Biochemist: An aspartate sits in a loop at this site on the DUF2187 domain-containing protein from Bacillus taeanensis. The target sequence is: MSFFKKGIEGESLVEVNPRDIIETKDGLIGEVISVLNNTVVANISLTPNIEKLGIEHMNQVFHHKEFKVIKKSS

The starting antibody Fv is: VH: EVQLQQSGAELVKPGASVKLSCTASGFDITFYYIHWVKQRPEKGLEWIGRIYPLTGTTKYDPKFQDKATITADTSSNTAYLQLSSLTSEDTAVYYCAGGLLLALHYWGQGTTLTVSS VL: DIQMTQSPASLSASVGETVTITCRASGNIYGYLAWYQQKQGKSPQLLVYNTKNLADGVPSRFSGSGSGTQYSLKINSLQPEDFGSYYCQHVSYLPWTFGGGTKLEIK

Folding the sequences together gives this model.
Amino acid sequence: MSFFKKGIEGESLVEVNPRDIIETKDGLIGEVISVLNNTVVANISLTPNIEKLGIEHMNQVFHHKEFKVIKKSS
Amino acid sequence: EVQLQQSGAELVKPGASVKLSCTASGFDITFYYIHWVKQRPEKGLEWIGRIYPLTGTTKYDPKFQDKATITADTSSNTAYLQLSSLTSEDTAVYYCAGGLLLALHYWGQGTTLTVSS
Amino acid sequence: DIQMTQSPASLSASVGETVTITCRASGNIYGYLAWYQQKQGKSPQLLVYNTKNLADGVPSRFSGSGSGTQYSLKINSLQPEDFGSYYCQHVSYLPWTFGGGTKLEIK
């Protein structure tokens, strides 16, 4: 289990774990696959109508500033 | 603070090529898509294409596929737009923008390109 | 390709009025629509993503709505700083396209 610490400029961080559900600041919905230093890998196939976006890969890398946790896995 | 700083205005002759730059500060471009957008007063905004610098993957509007080449140099945190075989139709302001897949969150200040004999 | 038809092309309104700008897509875009504001001489800025979600720092007097092919941006209680141009953009299947823009002038 890992988490992000509060950012340098007063940003609030939320603990992030594998299988958490995140929402990016542009509205993608992802399930966290792995947690890295300042990023996560998340599968965005939960995004409504994702097939209409024409993207190649459902696993994407997101910086911690670009998402919030909307559902904890536990 | 997140910033996209674009290169300065260009005045070029028809038939030439030009390479515009977009340097990010306050974030690492490998975590975003970098897009390029053309603006002419009579035509509004046109999406040219994007690059995902982490993988180098590009996508283009077919209208620009033979005109534009988008590249990135992750070591300098910079994206580029190269425009070839310039004509007067290429006279415009060009923006770089950073975002994910569903919106353009961060915008550079724009670069004015003038193609004139 | 999806074409975006934005209306009106220009609009004059007084401070305090409520205005609505519309975009029509030539095919279903599944709510994948963003709105941008561009003030004279400046770069565009994101106002709304995913049809109705306000970007960080955008005042609550802005609201987006719509589904399918019909989308709207509403500005309640218009303020002097809202003067400028507004663009919708679909972000569904590539290529992304913008509406033609709406120039909002304050009377």

How does it meet that aspartate?

Structural biologist: CDR-H3 hydrogen-bonds to it, target D26, through its backbone. Antibody residues carry VH or VL here, the rest are the target's, and numbering is sequential along each chain. Every structure and binding verdict comes from computation rather than experiment.

Biochemist: In the first trial, is VL S to T at position 92 an improvement or a regression?

Structural biologist: A predicted improvement, so it becomes the incumbent, the design to build on. Either side chain in CDR-L3 only grazes target K52 and L53, and VL Y93 loses its backbone hydrogen bond with K52. The contacts don't explain the gain.

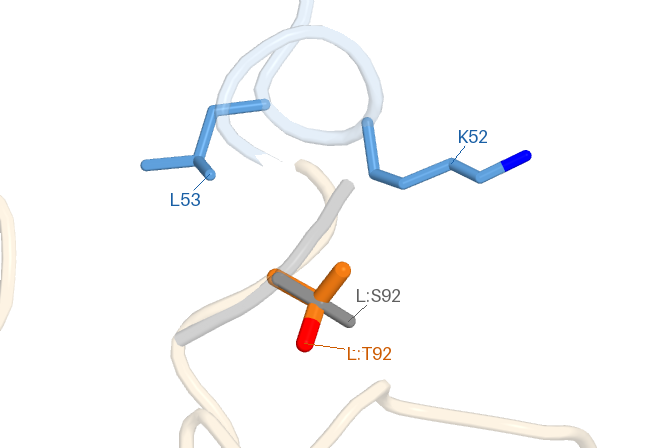
VL S to T at position 92, old side chain gray and new orange, with target K52 and L53 in blue. In every panel, a dashed line is a polar contact in that particular model; a bond that most other predictions lack is treated as absent in the text.

Biochemist: Would VH L to K at position 100, with VL N to Q at position 50, tighten or loosen the grip?

Structural biologist: Loosen it greatly, as modelled. The CDR-H3 leucine rests against target T24, D26 and F62; lysine meets L28 and F62 and hydrogen-bonds to the V61 backbone. Burying a charge there may be costly, though the CDR-L2 replacement, marginal to the interface before and after, could contribute.

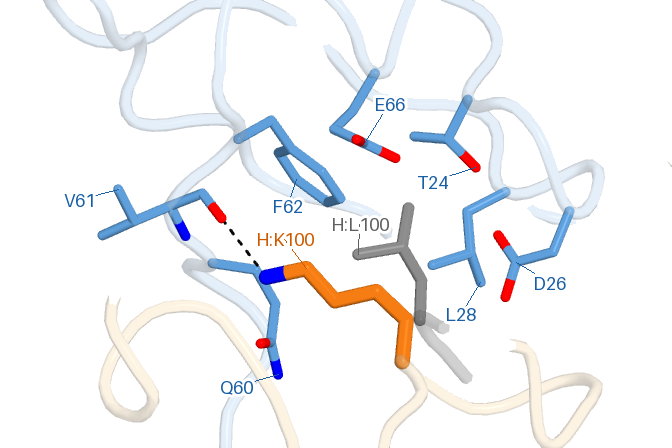
VH L to K at position 100, with target T24, D26, L28, V61 and F62.

Biochemist: What is your best estimate for VH L to I at position 102 with VL Y to N at position 32?

Structural biologist: Binding weakens sharply, by this estimate. The leucine lies against target D26, G27, L28 and L53, while the CDR-L1 tyrosine touches T47, N49 and L53 and hydrogen-bonds to the P48 backbone. The variant has no reliable placement, so I can't apportion blame.

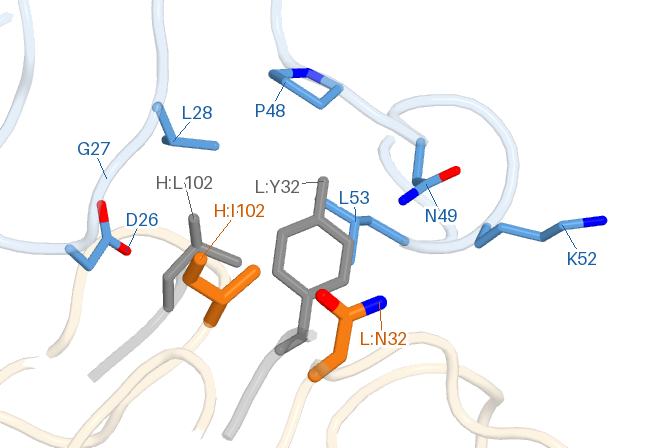
VH L to I at position 102 and VL Y to N at position 32, with target D26, L28, P48 and L53.

Biochemist: Is VH T to S at position 55, with VH L to K at position 100, an improvement or a regression?

Structural biologist: A large predicted regression. The CDR-H2 serine hydrogen-bonds to target H57, where threonine has no steady partner. Lysine again leaves T24 for L28 and the V61 backbone. Its recurrence suggests that added hydrogen bonds don't repay burying a charge, although it is never tried alone.

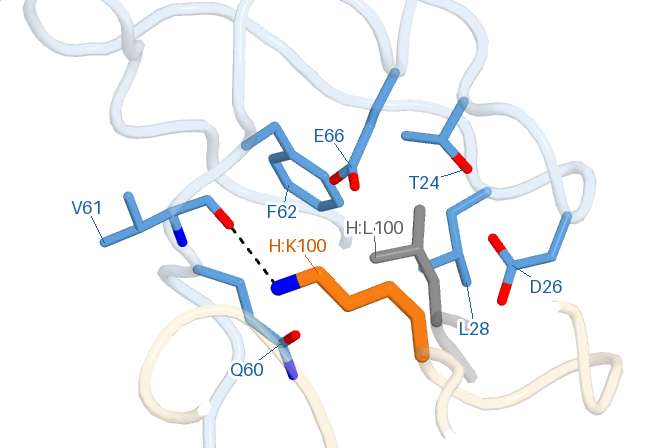
VH L to K at position 100, with target T24, L28, V61 and F62.

Biochemist: Would VH F to Y at position 31, with VH A to V at position 103, tighten or loosen the grip?

Structural biologist: Loosen it, the prediction says. The CDR-H1 ring keeps target T39 and V61 but leaves H63. Valine presses closer to D26 than alanine does, yet VH Y106 loses its hydrogen bond to E66. Either replacement could be responsible.

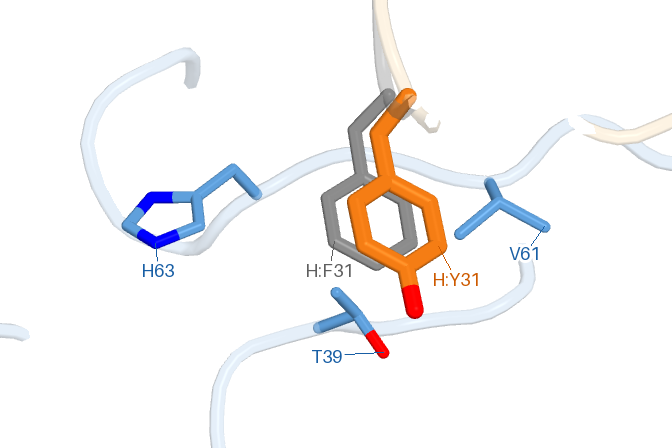
VH F to Y at position 31, with target T39, V61 and H63.

Biochemist: Does VH L to G at position 101, with VH H to F at position 105, strengthen, weaken or preserve binding?

Structural biologist: Strengthens, by this estimate, and both join the incumbent. Glycine gives up target L28 and I55 but keeps the backbone hydrogen bond to D26. Phenylalanine covers K25 and D26, where histidine covers only K25. VH R50 now bonds to the G54 backbone, and VH Y52 meets H57 and Q60. Perhaps a slimmer CDR-H3 lets CDR-H2 settle closer, but neither replacement is isolated.

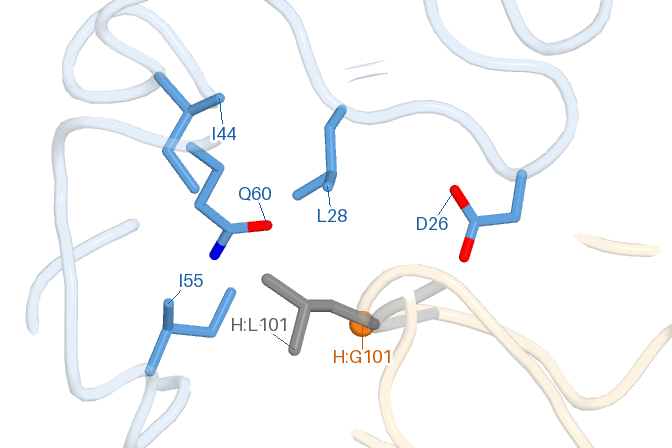
VH L to G at position 101, with target D26, L28 and I55.

Biochemist: Is VH L to V at position 102 an improvement or a regression?

Structural biologist: A large computed regression. Valine keeps the backbone hydrogen bond to target D26 and still touches D26 and L28, but loses G27 and L53. This patch apparently needs leucine's reach and shape.

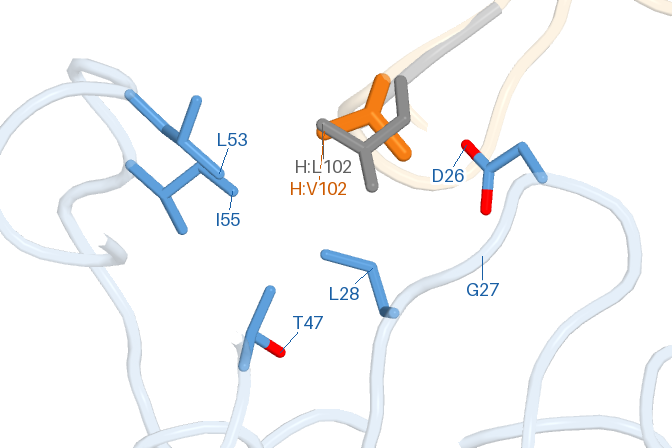
VH L to V at position 102, with target D26, G27, L28 and L53.

Biochemist: Would VH T to G at position 55, with VL Y to M at position 32, tighten or loosen the grip?

Structural biologist: Loosen it severely in the prediction, leaving no trustworthy pose. In the incumbent, the threonine now hydrogen-bonds to target H57, and the tyrosine to the P48 backbone while leaning on L53. Both hydroxyls disappear, and either loss might matter.

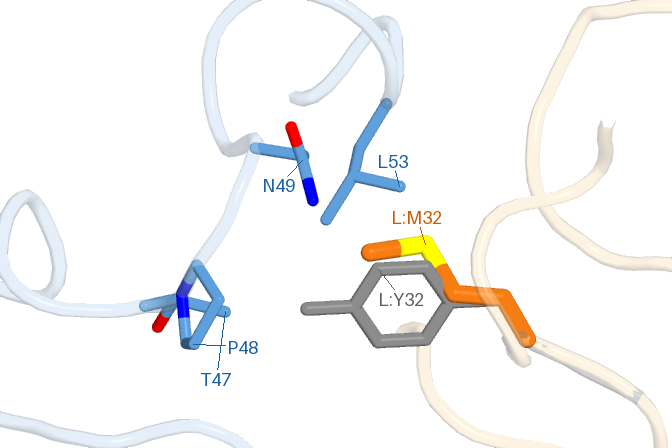
VL Y to M at position 32, laid onto the earlier design's pose, with target P48 and L53.

Biochemist: Your best estimate for VH T to R at position 30 with VH Y to F at position 33?

Structural biologist: Binding strengthens, by this estimate, and both are carried forward. VH position 30 has no steady partner either way. The CDR-H1 ring trades a hydrogen bond to target E56 for nonpolar contact with I55, which plausibly suits phenylalanine. Hydrogen bonds also appear from the VH G26 backbone to K65 and from VH Y52 to Q60, though some packing is lost. The credit belongs to the pair.

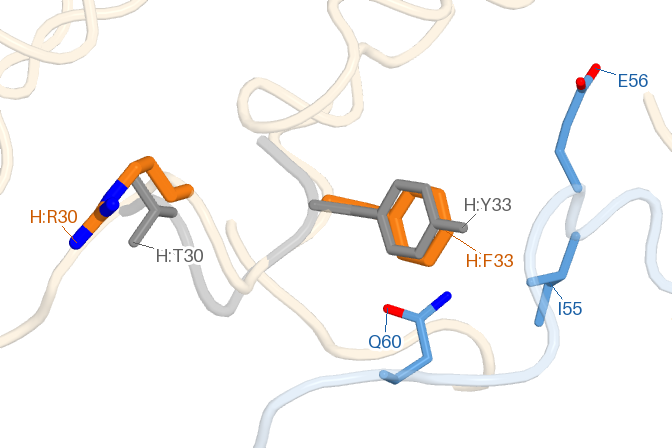
VH Y to F at position 33 and T to R at position 30, with target I55, E56 and Q60.

Biochemist: Is VH L to H at position 100 an improvement or a regression?

Structural biologist: A predicted regression. Histidine keeps target F62 and the backbone bond to D26, and adds a hydrogen bond to E66, but leaves T24. The new bonds to K65 and Q60 also vanish. As with lysine, a polar side chain seems a poorer fit.

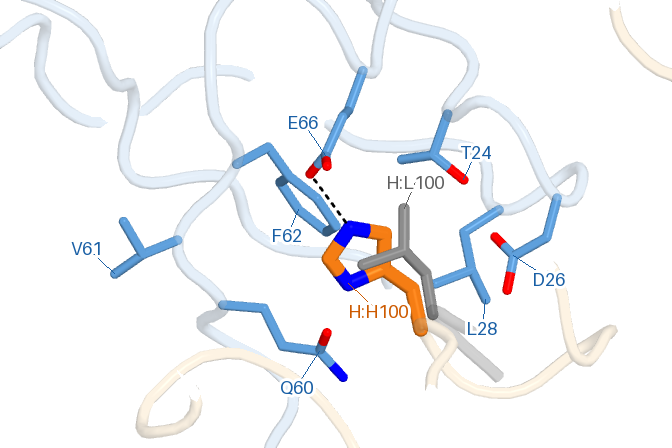
VH L to H at position 100, with target T24, D26, F62 and E66.

Biochemist: Would VH Y to N at position 32 tighten or loosen the grip?

Structural biologist: Loosen it greatly, as computed. This CDR-H1 tyrosine lies against target E66 and hydrogen-bonds to it. Asparagine is probably too short to do both, though the variant can't be placed with confidence.

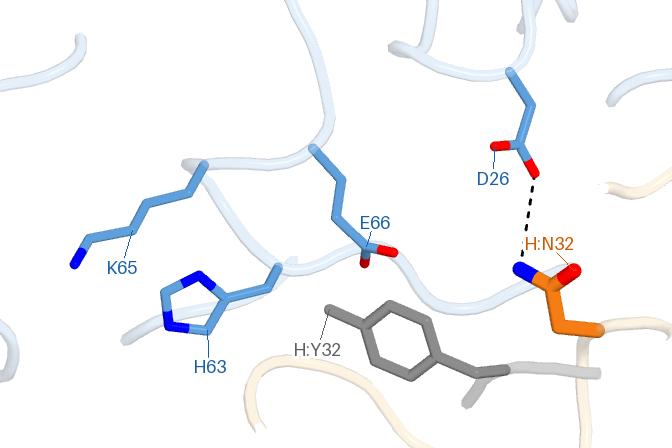
VH Y to N at position 32, with target H63, K65 and E66.

Biochemist: Does VH Y to L at position 32 strengthen, weaken or preserve binding?

Structural biologist: Weakens it greatly, by this estimate. Leucine's side chain cannot hydrogen-bond to target E66 and finds no lasting contact. VH F33 also loses I55, and VL Y49 loses K25, suggesting that the tyrosine helps seat the wider interface.

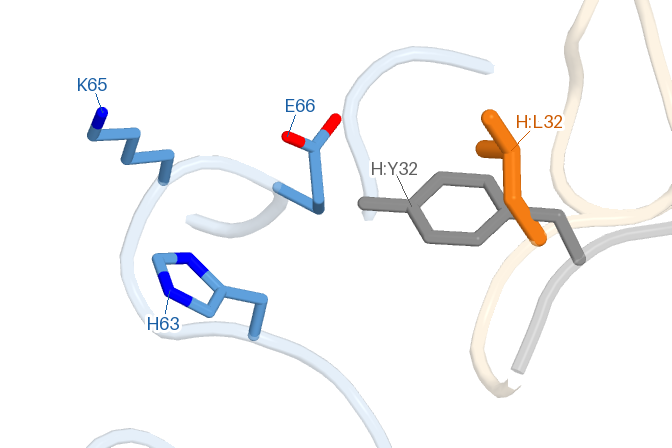
VH Y to L at position 32, with target H63, K65 and E66.

Biochemist: Is VH L to I at position 102, with VL L to F at position 94, an improvement or a regression?

Structural biologist: A large predicted regression, without a dependable pose. VL L94 only brushes target L53 and G54, whereas VH L102 fits against D26, G27, L28 and L53. Isoleucine, like valine, branches near the backbone and may fit badly, but the added ring could also interfere.

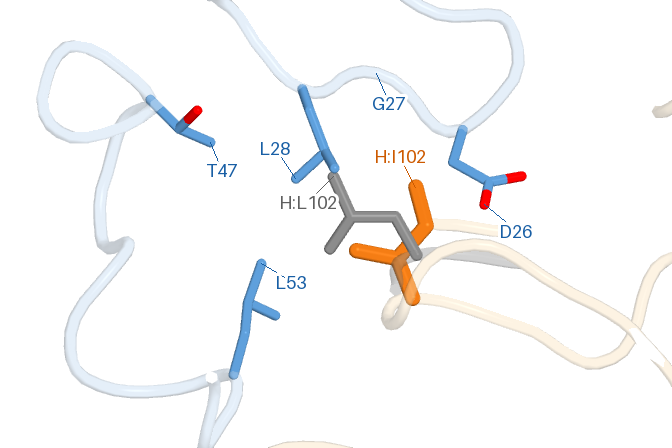
VH L to I at position 102, with target D26, G27, L28 and L53.

Biochemist: Would VH Y to L at position 106 tighten or loosen the grip?

Structural biologist: Loosen it, as modelled. This CDR-H3 tyrosine hydrogen-bonds to target K25 and E66, as a hydroxyl can both accept and donate. Leucine holds on to nothing, so the missing bridge is the likely cost.

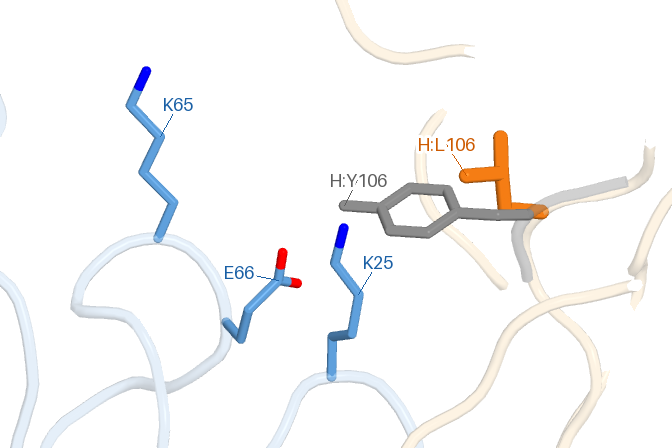
VH Y to L at position 106, with target K25, K65 and E66.

Biochemist: Your best estimate for VH Y to E at position 32?

Structural biologist: Much weaker binding, by this estimate. A hydrogen bond to target E66 gives way to a negative charge beside it, and VH Y106 loses its bonds to K25 and E66. Repulsion probably compounds the loss of the tyrosine.

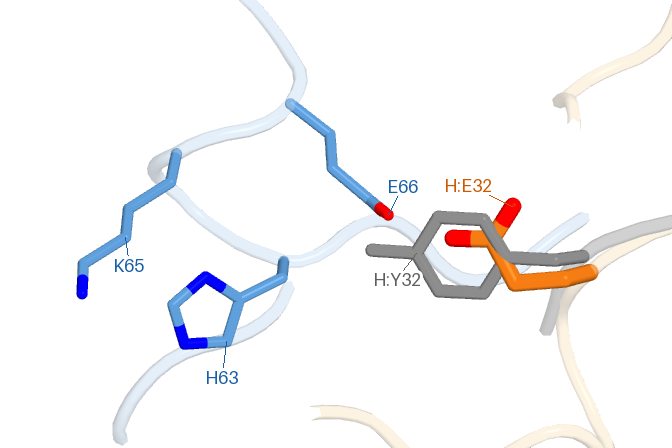
VH Y to E at position 32, with target H63, K65 and E66.

Biochemist: Is VH F to N at position 33, with VH K to Y at position 59, an improvement or a regression?

Structural biologist: A large computed regression. Phenylalanine's contact with target I55 and the CDR-H2 lysine's salt bridge to E56 both go, and neither newcomer engages steadily. This presumably releases that target loop, though the trial can't separate the losses.

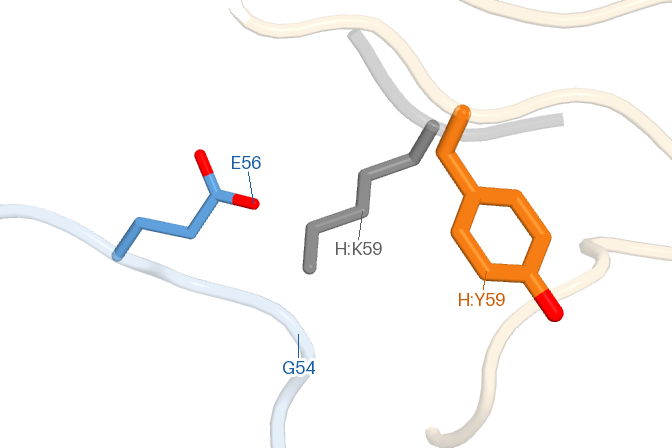
VH K to Y at position 59, with target G54 and E56.

Biochemist: Which design comes out best overall?

Structural biologist: The incumbent, predicted to bind far better than the start. It carries VL S to T at position 92 and, in VH, T to R at position 30, Y to F at position 33, L to G at position 101 and H to F at position 105. Its sequence is: VH: EVQLQQSGAELVKPGASVKLSCTASGFDIRFYFIHWVKQRPEKGLEWIGRIYPLTGTTKYDPKFQDKATITADTSSNTAYLQLSSLTSEDTAVYYCAGGLGLALFYWGQGTTLTVSS VL: DIQMTQSPASLSASVGETVTITCRASGNIYGYLAWYQQKQGKSPQLLVYNTKNLADGVPSRFSGSGSGTQYSLKINSLQPEDFGSYYCQHVTYLPWTFGGGTKLEIK

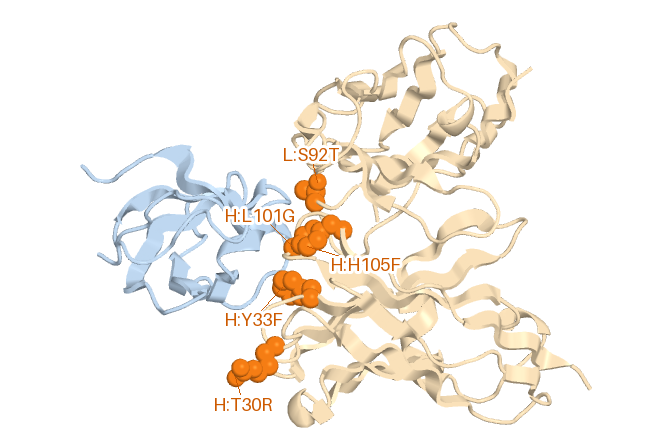
The final complex, target pale blue and binder pale orange, with side chains that differ from the start as orange spheres.

Biochemist: So what does this target want from a binder?

Structural biologist: The predictions favor a CDR-H3 backbone that hydrogen-bonds to target D26, with VH L100 against T24 and F62 and VH L102 reaching G27, L28 and L53. They favor tyrosines at VH 32 and 106 to engage E66, and threonine over serine at VL 92, for unclear reasons.

Paired replacements give less direct support to VH G101 with VH F105, VH R30 with VH F33, VH K59 opposite E56, and VL Y32 against P48. The predictions argue against polar side chains at VH 100, branching near the backbone at VH 102, and giving up either tyrosine beside E66, especially VH Y32.